# Editing a minibinder against NtrC

The target is the response regulatory domain of the DNA-binding transcriptional regulator NtrC from Bradyrhizobium sp.

Target sequence: SILVADDDTAIRTVLNQALSRAGYEVRLTGNAATLWRWVSQGEGDLVITDVVMPDENAFDLLPRIKKMRPNLPVIVMSAQNTFMTAIRPSERGAYEYLPKPFDLKELITIVGRAL

Starting binder sequence: DAVAAIIKLLTEFMDNGKRGEIVNILRDAFGPDSGITGQEAVKYIREHPDEVIDKLAKVKSDDDEITRALKELIRAVAKGSTSAIMFVQLLLDN

All structures and effects on binding described here are computational predictions, not measurements.

## Gln89Glu

Q: Binder Gln89 hydrogen-bonds to the backbone of target Phe102. Is Gln89Glu predicted to be neutral for binding?

A: No, it's detrimental, so the starting design remains the baseline. The hydrogen bond disappears, and binder Gln39 loses contact with target Asp103. Glutamate cannot donate a hydrogen bond, and its negative charge probably repels the nearby Asp103.

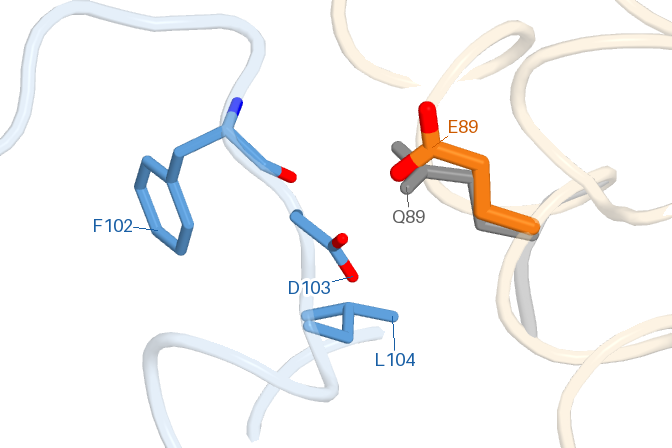
Gln89Glu near target Phe102, Asp103 and Leu104, with the old side chain gray, the new one orange and target residues blue. Each close-up shows one of several predicted models, with close polar atoms joined by dashes; the text counts only contacts that most of the models share.

## Phe87Tyr

Q: Binder Phe87 rests against target Val14. What's the predicted verdict on Phe87Tyr?

A: Neutral, and the baseline stays. Tyrosine keeps that contact, which binder Met86 now shares. The ring probably does the work, with the hydroxyl adding little.

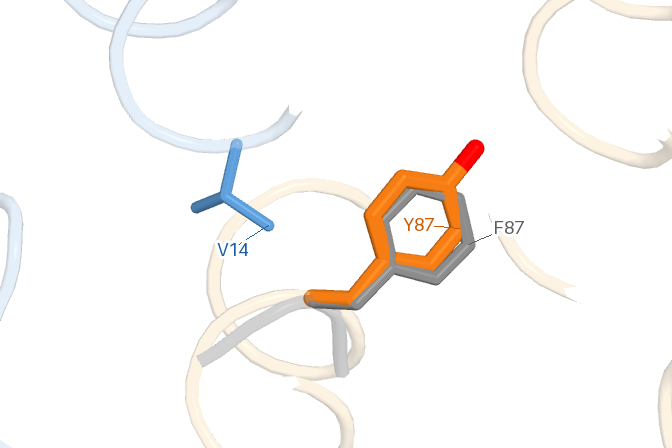
Phe87Tyr beside target Val14.

## Ile85Tyr

Q: Binder Ile85 lies against target Pro101. Does Ile85Tyr improve predicted binding?

A: No, it makes it worse. Tyrosine still meets Pro101, but binder Met86 shifts from that proline to target Val14 and Leu15, and binder Gln39 leaves target Asp103. The larger ring seems to disturb its neighbours.

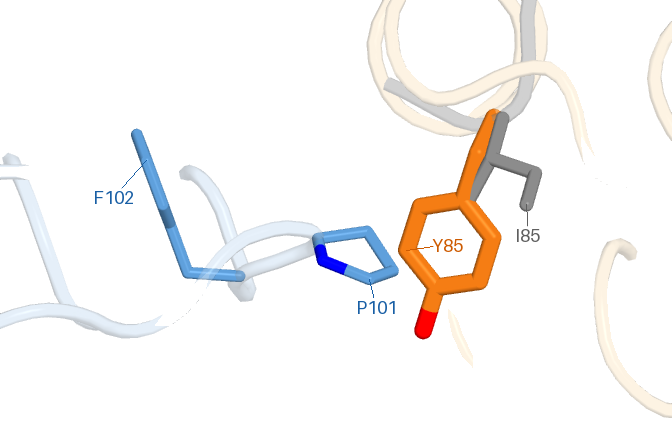
Ile85Tyr beside target Pro101 and Phe102.

## Ile85Trp

Q: Is Ile85Trp, at the same contact with target Pro101, a predicted upgrade over the baseline?

A: No, it's a large downgrade. Tryptophan reaches both Pro101 and Phe102 of the target, but binder Thr82 loses target Lys100, and binder Gln39 fits less closely against target Asp103. Both aromatic mutants suggest limited room here.

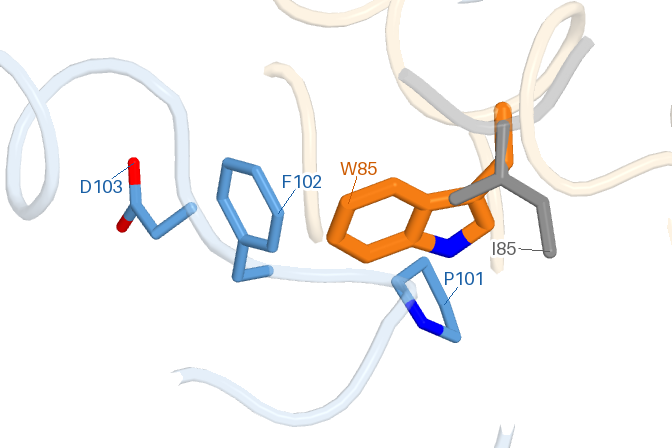
Ile85Trp near target Pro101, Phe102 and Asp103.

## Leu90Glu

Q: Binder Leu90 nestles among target Gln17, Ala18 and Leu104, and its backbone hydrogen-bonds to target Arg21. Is the Leu90Glu mutant predicted to retain, exceed or fall short of baseline binding?

A: It falls far short. Glutamate keeps only Ala18 and Leu104 of those partners. Placing a charge against these nonpolar residues probably costs favourable interactions with water.

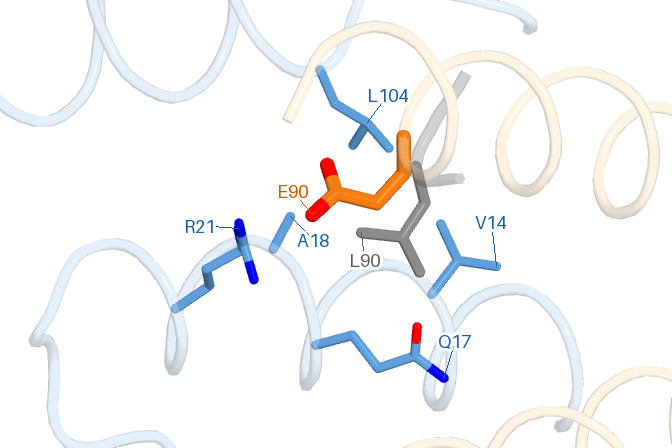
Leu90Glu among target Val14, Gln17, Ala18, Arg21 and Leu104.

## Met86Leu

Q: Binder Met86 touches target Pro101 and Phe102. Can you tell me whether predicted binding gets worse or better with Met86Leu?

A: Better, and this mutant becomes the baseline. Leucine contacts target Val14 and Phe102. Binder Ile7 also reaches Val14, and binder Asp93 gains a salt bridge to target Lys105 and a backbone hydrogen bond to target Arg21, although binder Gln39 loses its hydrogen bond. The branched, less flexible leucine may seat the helix better on this hydrophobic patch.

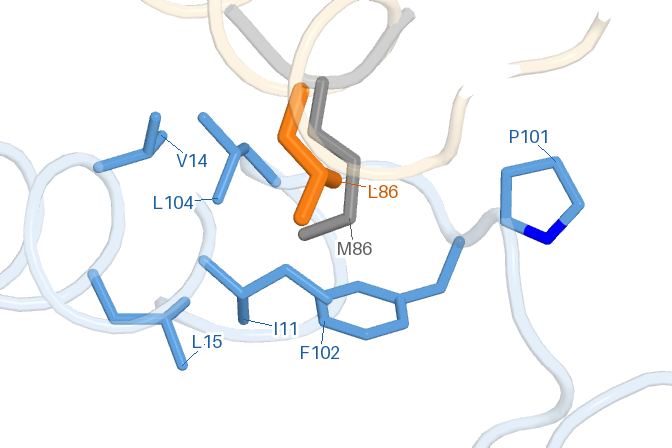
Met86Leu near target Val14, Pro101, Phe102 and Leu104.

## Gln89Val

Q: In this baseline, binder Gln89 hydrogen-bonds to the backbone of target Phe102 and Leu104. Is Gln89Val neutral for predicted binding?

A: No, it's severely detrimental, and the binder can no longer be placed reliably on the target. Valine's short side chain has no polar group, which probably removes an anchor.

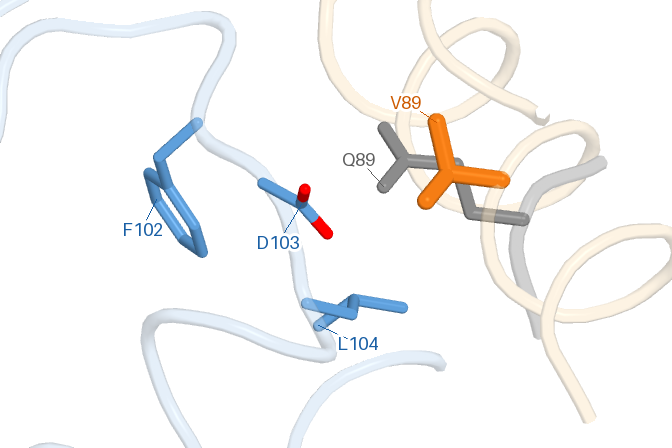
Gln89Val by target Phe102, Asp103 and Leu104.

## Thr82Leu

Q: Binder Thr82 sits against target Ile11, Lys100 and Pro101. What's the computed verdict on Thr82Leu?

A: Unfavourable, with weaker predicted binding. Leucine adds target Phe102 to those contacts, but binder Gln89 loses its hydrogen bond to that residue. Binder Ile85 also leaves target Pro101, and binder Ile7 leaves target Thr13. The extra bulk may push neighbours out of place.

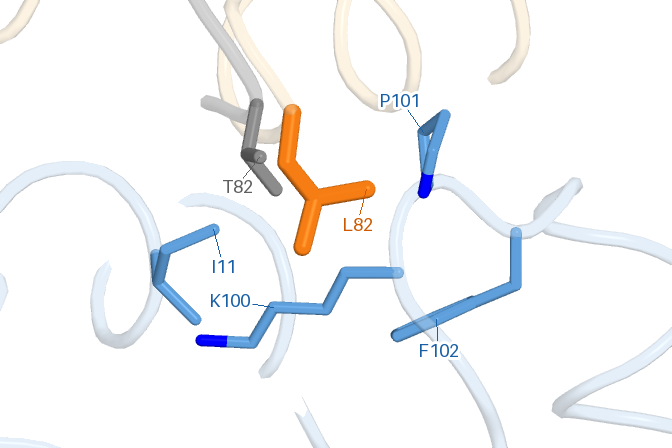
Thr82Leu among target Ile11, Lys100, Pro101 and Phe102.

## Gln89Lys

Q: Does Gln89Lys, replacing the binder amide that bonds to the backbone of target Phe102 and Leu104, improve predicted binding?

A: No, it makes it far worse, leaving the binder's placement uncertain. A positive charge might seem suited to target Asp103, but lysine can only donate hydrogen bonds. The site likely needs glutamine's ability to both donate and accept.

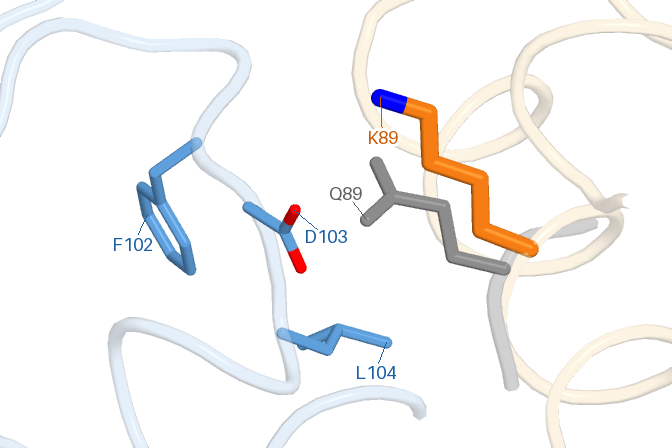
Gln89Lys by target Phe102, Asp103 and Leu104.

## Lys8Asp and Ser83Ala

Q: Binder Lys8 has no lasting target contact, while binder Ser83 meets target Ala10 and Ile11. Is Lys8Asp with Ser83Ala a predicted upgrade?

A: Yes, and both edits enter the baseline. Alanine keeps the same partners, and Asp8 grazes target Thr13, which binder Ile7 leaves. Alanine favours helices and may suit this nonpolar spot better than serine, but neither edit is tried alone, so the credit cannot be assigned.

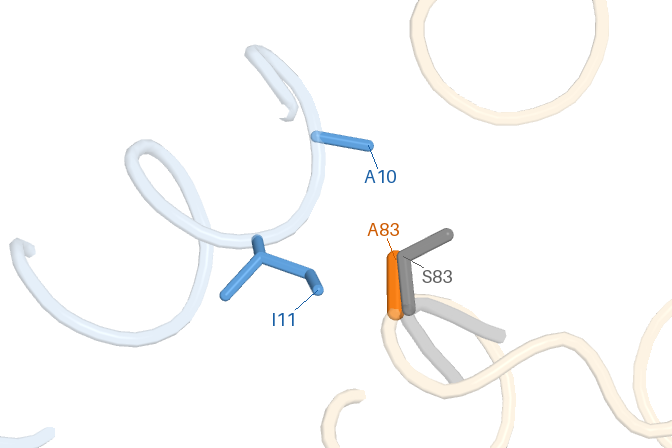
Ser83Ala beside target Ala10 and Ile11.

## Ile7Gln

Q: Binder Ile7 leans on target Val14. Is the Ile7Gln mutant expected to retain, exceed or fall short of baseline binding?

A: It falls far short. Glutamine only brushes target Thr9 and Ala10. Binder Leu10 and Met14 gain contacts, but binder Thr11 loses its hydrogen bond to target Gln17. Without a hydrophobic side chain on Val14, the first helix appears to shift.

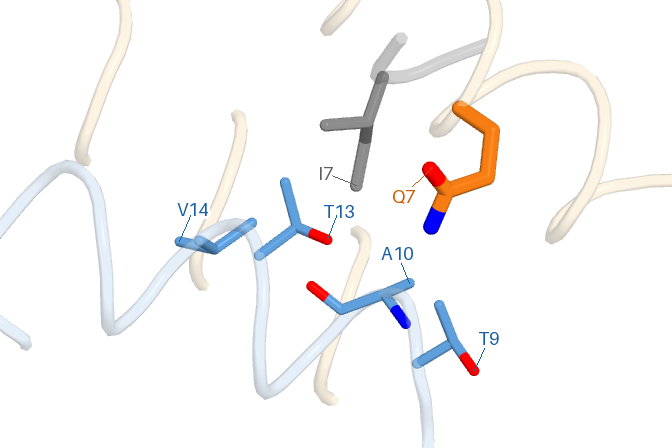
Ile7Gln near target Thr9, Ala10, Thr13 and Val14.

## Val3Ser and Leu90Thr

Q: Binder Val3 skims target Ala10, while binder Leu90 contacts target Gln17, Ala18, Arg21 and Leu104. Does predicted binding get worse or better with Val3Ser and Leu90Thr?

A: Much worse. Ser3 stays peripheral, Thr90 makes only faint contacts, and binder Gln89 loses its bond to target Phe102. Threonine is plausibly too small and polar for the site, though Val3Ser may contribute.

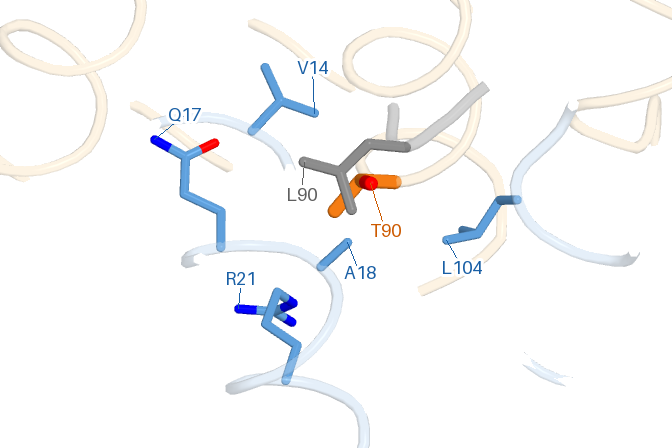
Leu90Thr among target Gln17, Ala18, Arg21 and Leu104.

## Val3Trp and Asp93Gln

Q: Binder Val3 lightly meets target Ala10. Binder Asp93 touches target Lys105 and has a backbone hydrogen bond to target Arg21. Is Val3Trp with Asp93Gln predicted to be neutral?

A: No, it's strongly detrimental. Trp3 finds no consistent partner, and Gln93 hydrogen-bonds to Arg21 but leaves Lys105. Removing a negative charge near two basic residues may hurt, but so might the bulky tryptophan.

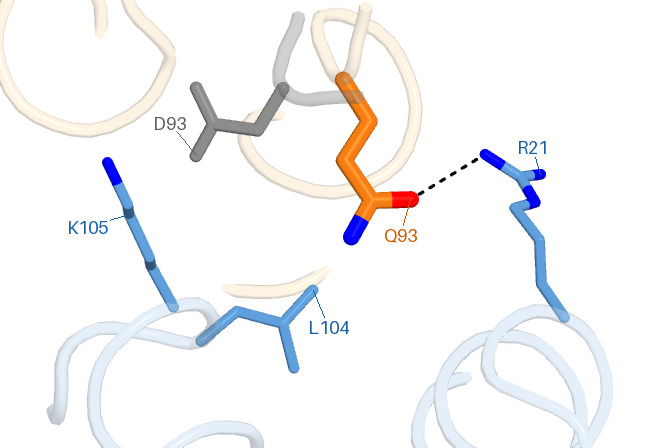
Asp93Gln near target Arg21, Leu104 and Lys105.

## Ile7Lys and Arg19Gln

Q: Binder Ile7 contacts target Val14, and binder Arg19 lies near the similarly charged target Arg21. What's the predicted verdict on Ile7Lys with Arg19Gln?

A: Very unfavourable, even though Gln19 removes the charge pairing. Lys7 touches target Thr13 and Val14 and hydrogen-bonds to target Gln17, while binder Thr11 loses that bond. The resemblance to Ile7Gln points toward position 7, without clearing Arg19Gln.

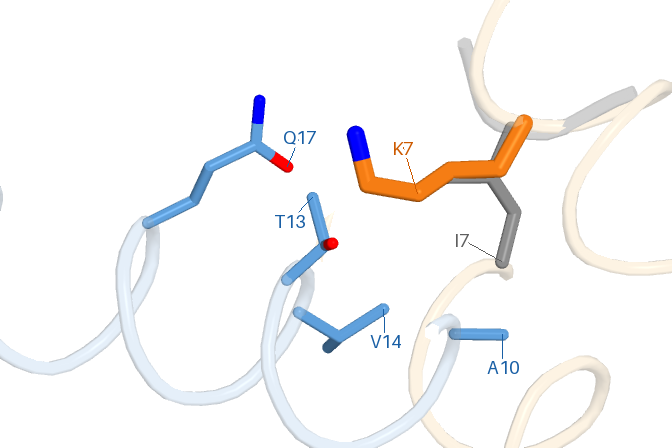
Ile7Lys near target Ala10, Thr13, Val14 and Gln17.

## Phe87Val and Gln89Gly

Q: Binder Phe87 covers target Val14, and binder Gln89 bonds to the backbone of target Phe102 and Leu104. Does Phe87Val with Gln89Gly improve predicted binding?

A: No, it makes it far worse. Val87 still reaches Val14, but Gly89 loses both hydrogen bonds and may loosen the helix. That fits the other Gln89 mutants, although the smaller residue at 87 could add to the loss.

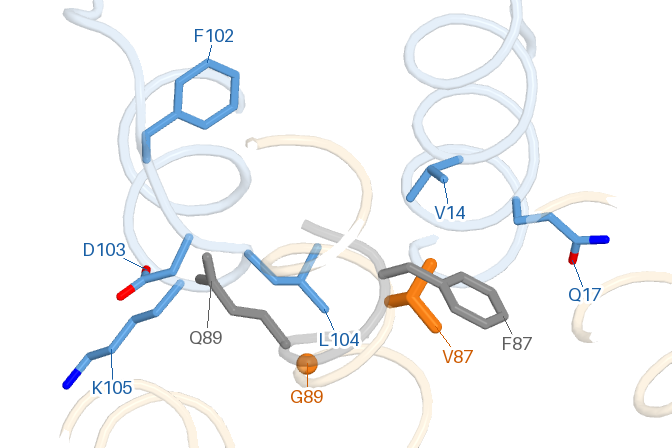
Phe87Val and Gln89Gly near target Val14, Phe102, Asp103 and Leu104.

## Leu90Phe

Q: Binder Leu90 fits among target Gln17, Ala18, Arg21 and Leu104. Is Leu90Phe a predicted upgrade?

A: No, it's a sideways move, and the baseline keeps leucine. Phenylalanine holds the first three partners but loses Leu104. Binder Gln89 gives up its bond to target Phe102, while binder Asn94 gains a backbone bond to target Arg21. Another large hydrophobic residue seems to serve about equally well.

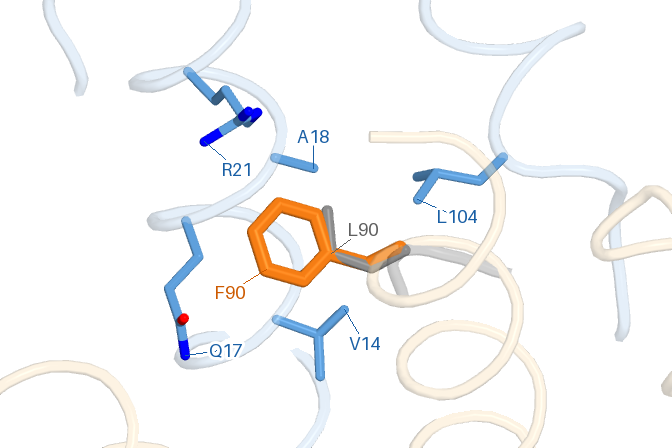
Leu90Phe among target Gln17, Ala18, Arg21 and Leu104.

## Gln39Val

Q: Binder Gln39, in the third helix, now has only slight contact with target Asp103. Is the Gln39Val mutant predicted to retain, exceed or fall short of baseline binding?

A: It exceeds it and becomes the baseline. Valine sits more firmly against Asp103, while binder Leu86 leaves target Val14. A compact side chain may fit better than a flexible one that has lost its hydrogen bond, though the contacts explain little.

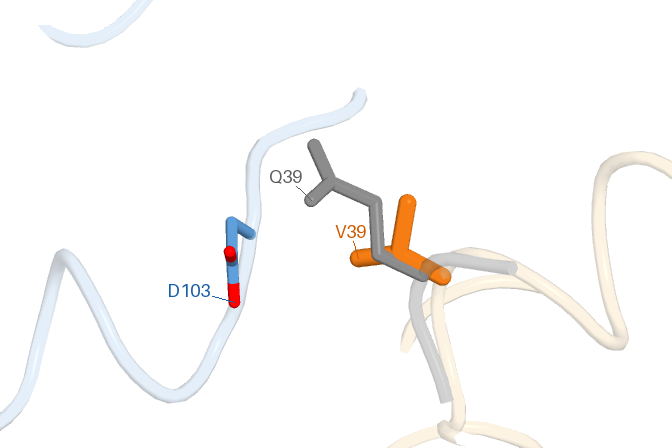
Gln39Val beside target Asp103.

## The final design

The best design carries Lys8Asp, Gln39Val, Ser83Ala and Met86Leu. Its modelled interface is confident, and its predicted binding is far better than the starting design's.

Final binder sequence: DAVAAIIDLLTEFMDNGKRGEIVNILRDAFGPDSGITGVEAVKYIREHPDEVIDKLAKVKSDDDEITRALKELIRAVAKGSTAAILFVQLLLDN

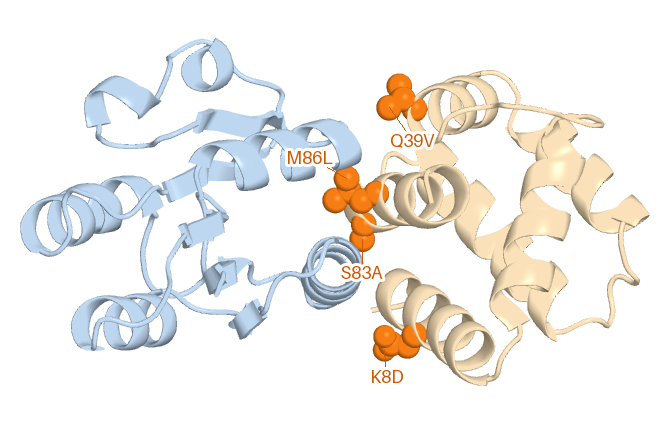
The final complex, with the target pale blue, the binder pale orange and the changed side chains as orange spheres.

## What this target wants from a binder

The binder's sixth helix carries most of the modelled interface. The predictions favor glutamine at binder position 89, bonding to the backbone of the target's Phe102–Leu104 segment. They also favor hydrophobic side chains around it: leucine at 86 against target Phe102 and Leu104, leucine or phenylalanine at 90 by target Ala18, and phenylalanine or tyrosine at 87 over target Val14.

On the binder's first helix, they favor Ile7 against target Val14, with Thr11 bonding to target Gln17. Compact residues suit the edges, namely binder Val39, Thr82 and Ile85. Support for binder Asp8, Ala83 and Asp93 comes only from paired edits.

The predictions argue against replacing binder Gln89, putting polar or charged residues at 7 or 90, and adding bulk at 82 or 85, where a bigger side chain can gain a contact while costing its neighbours theirs.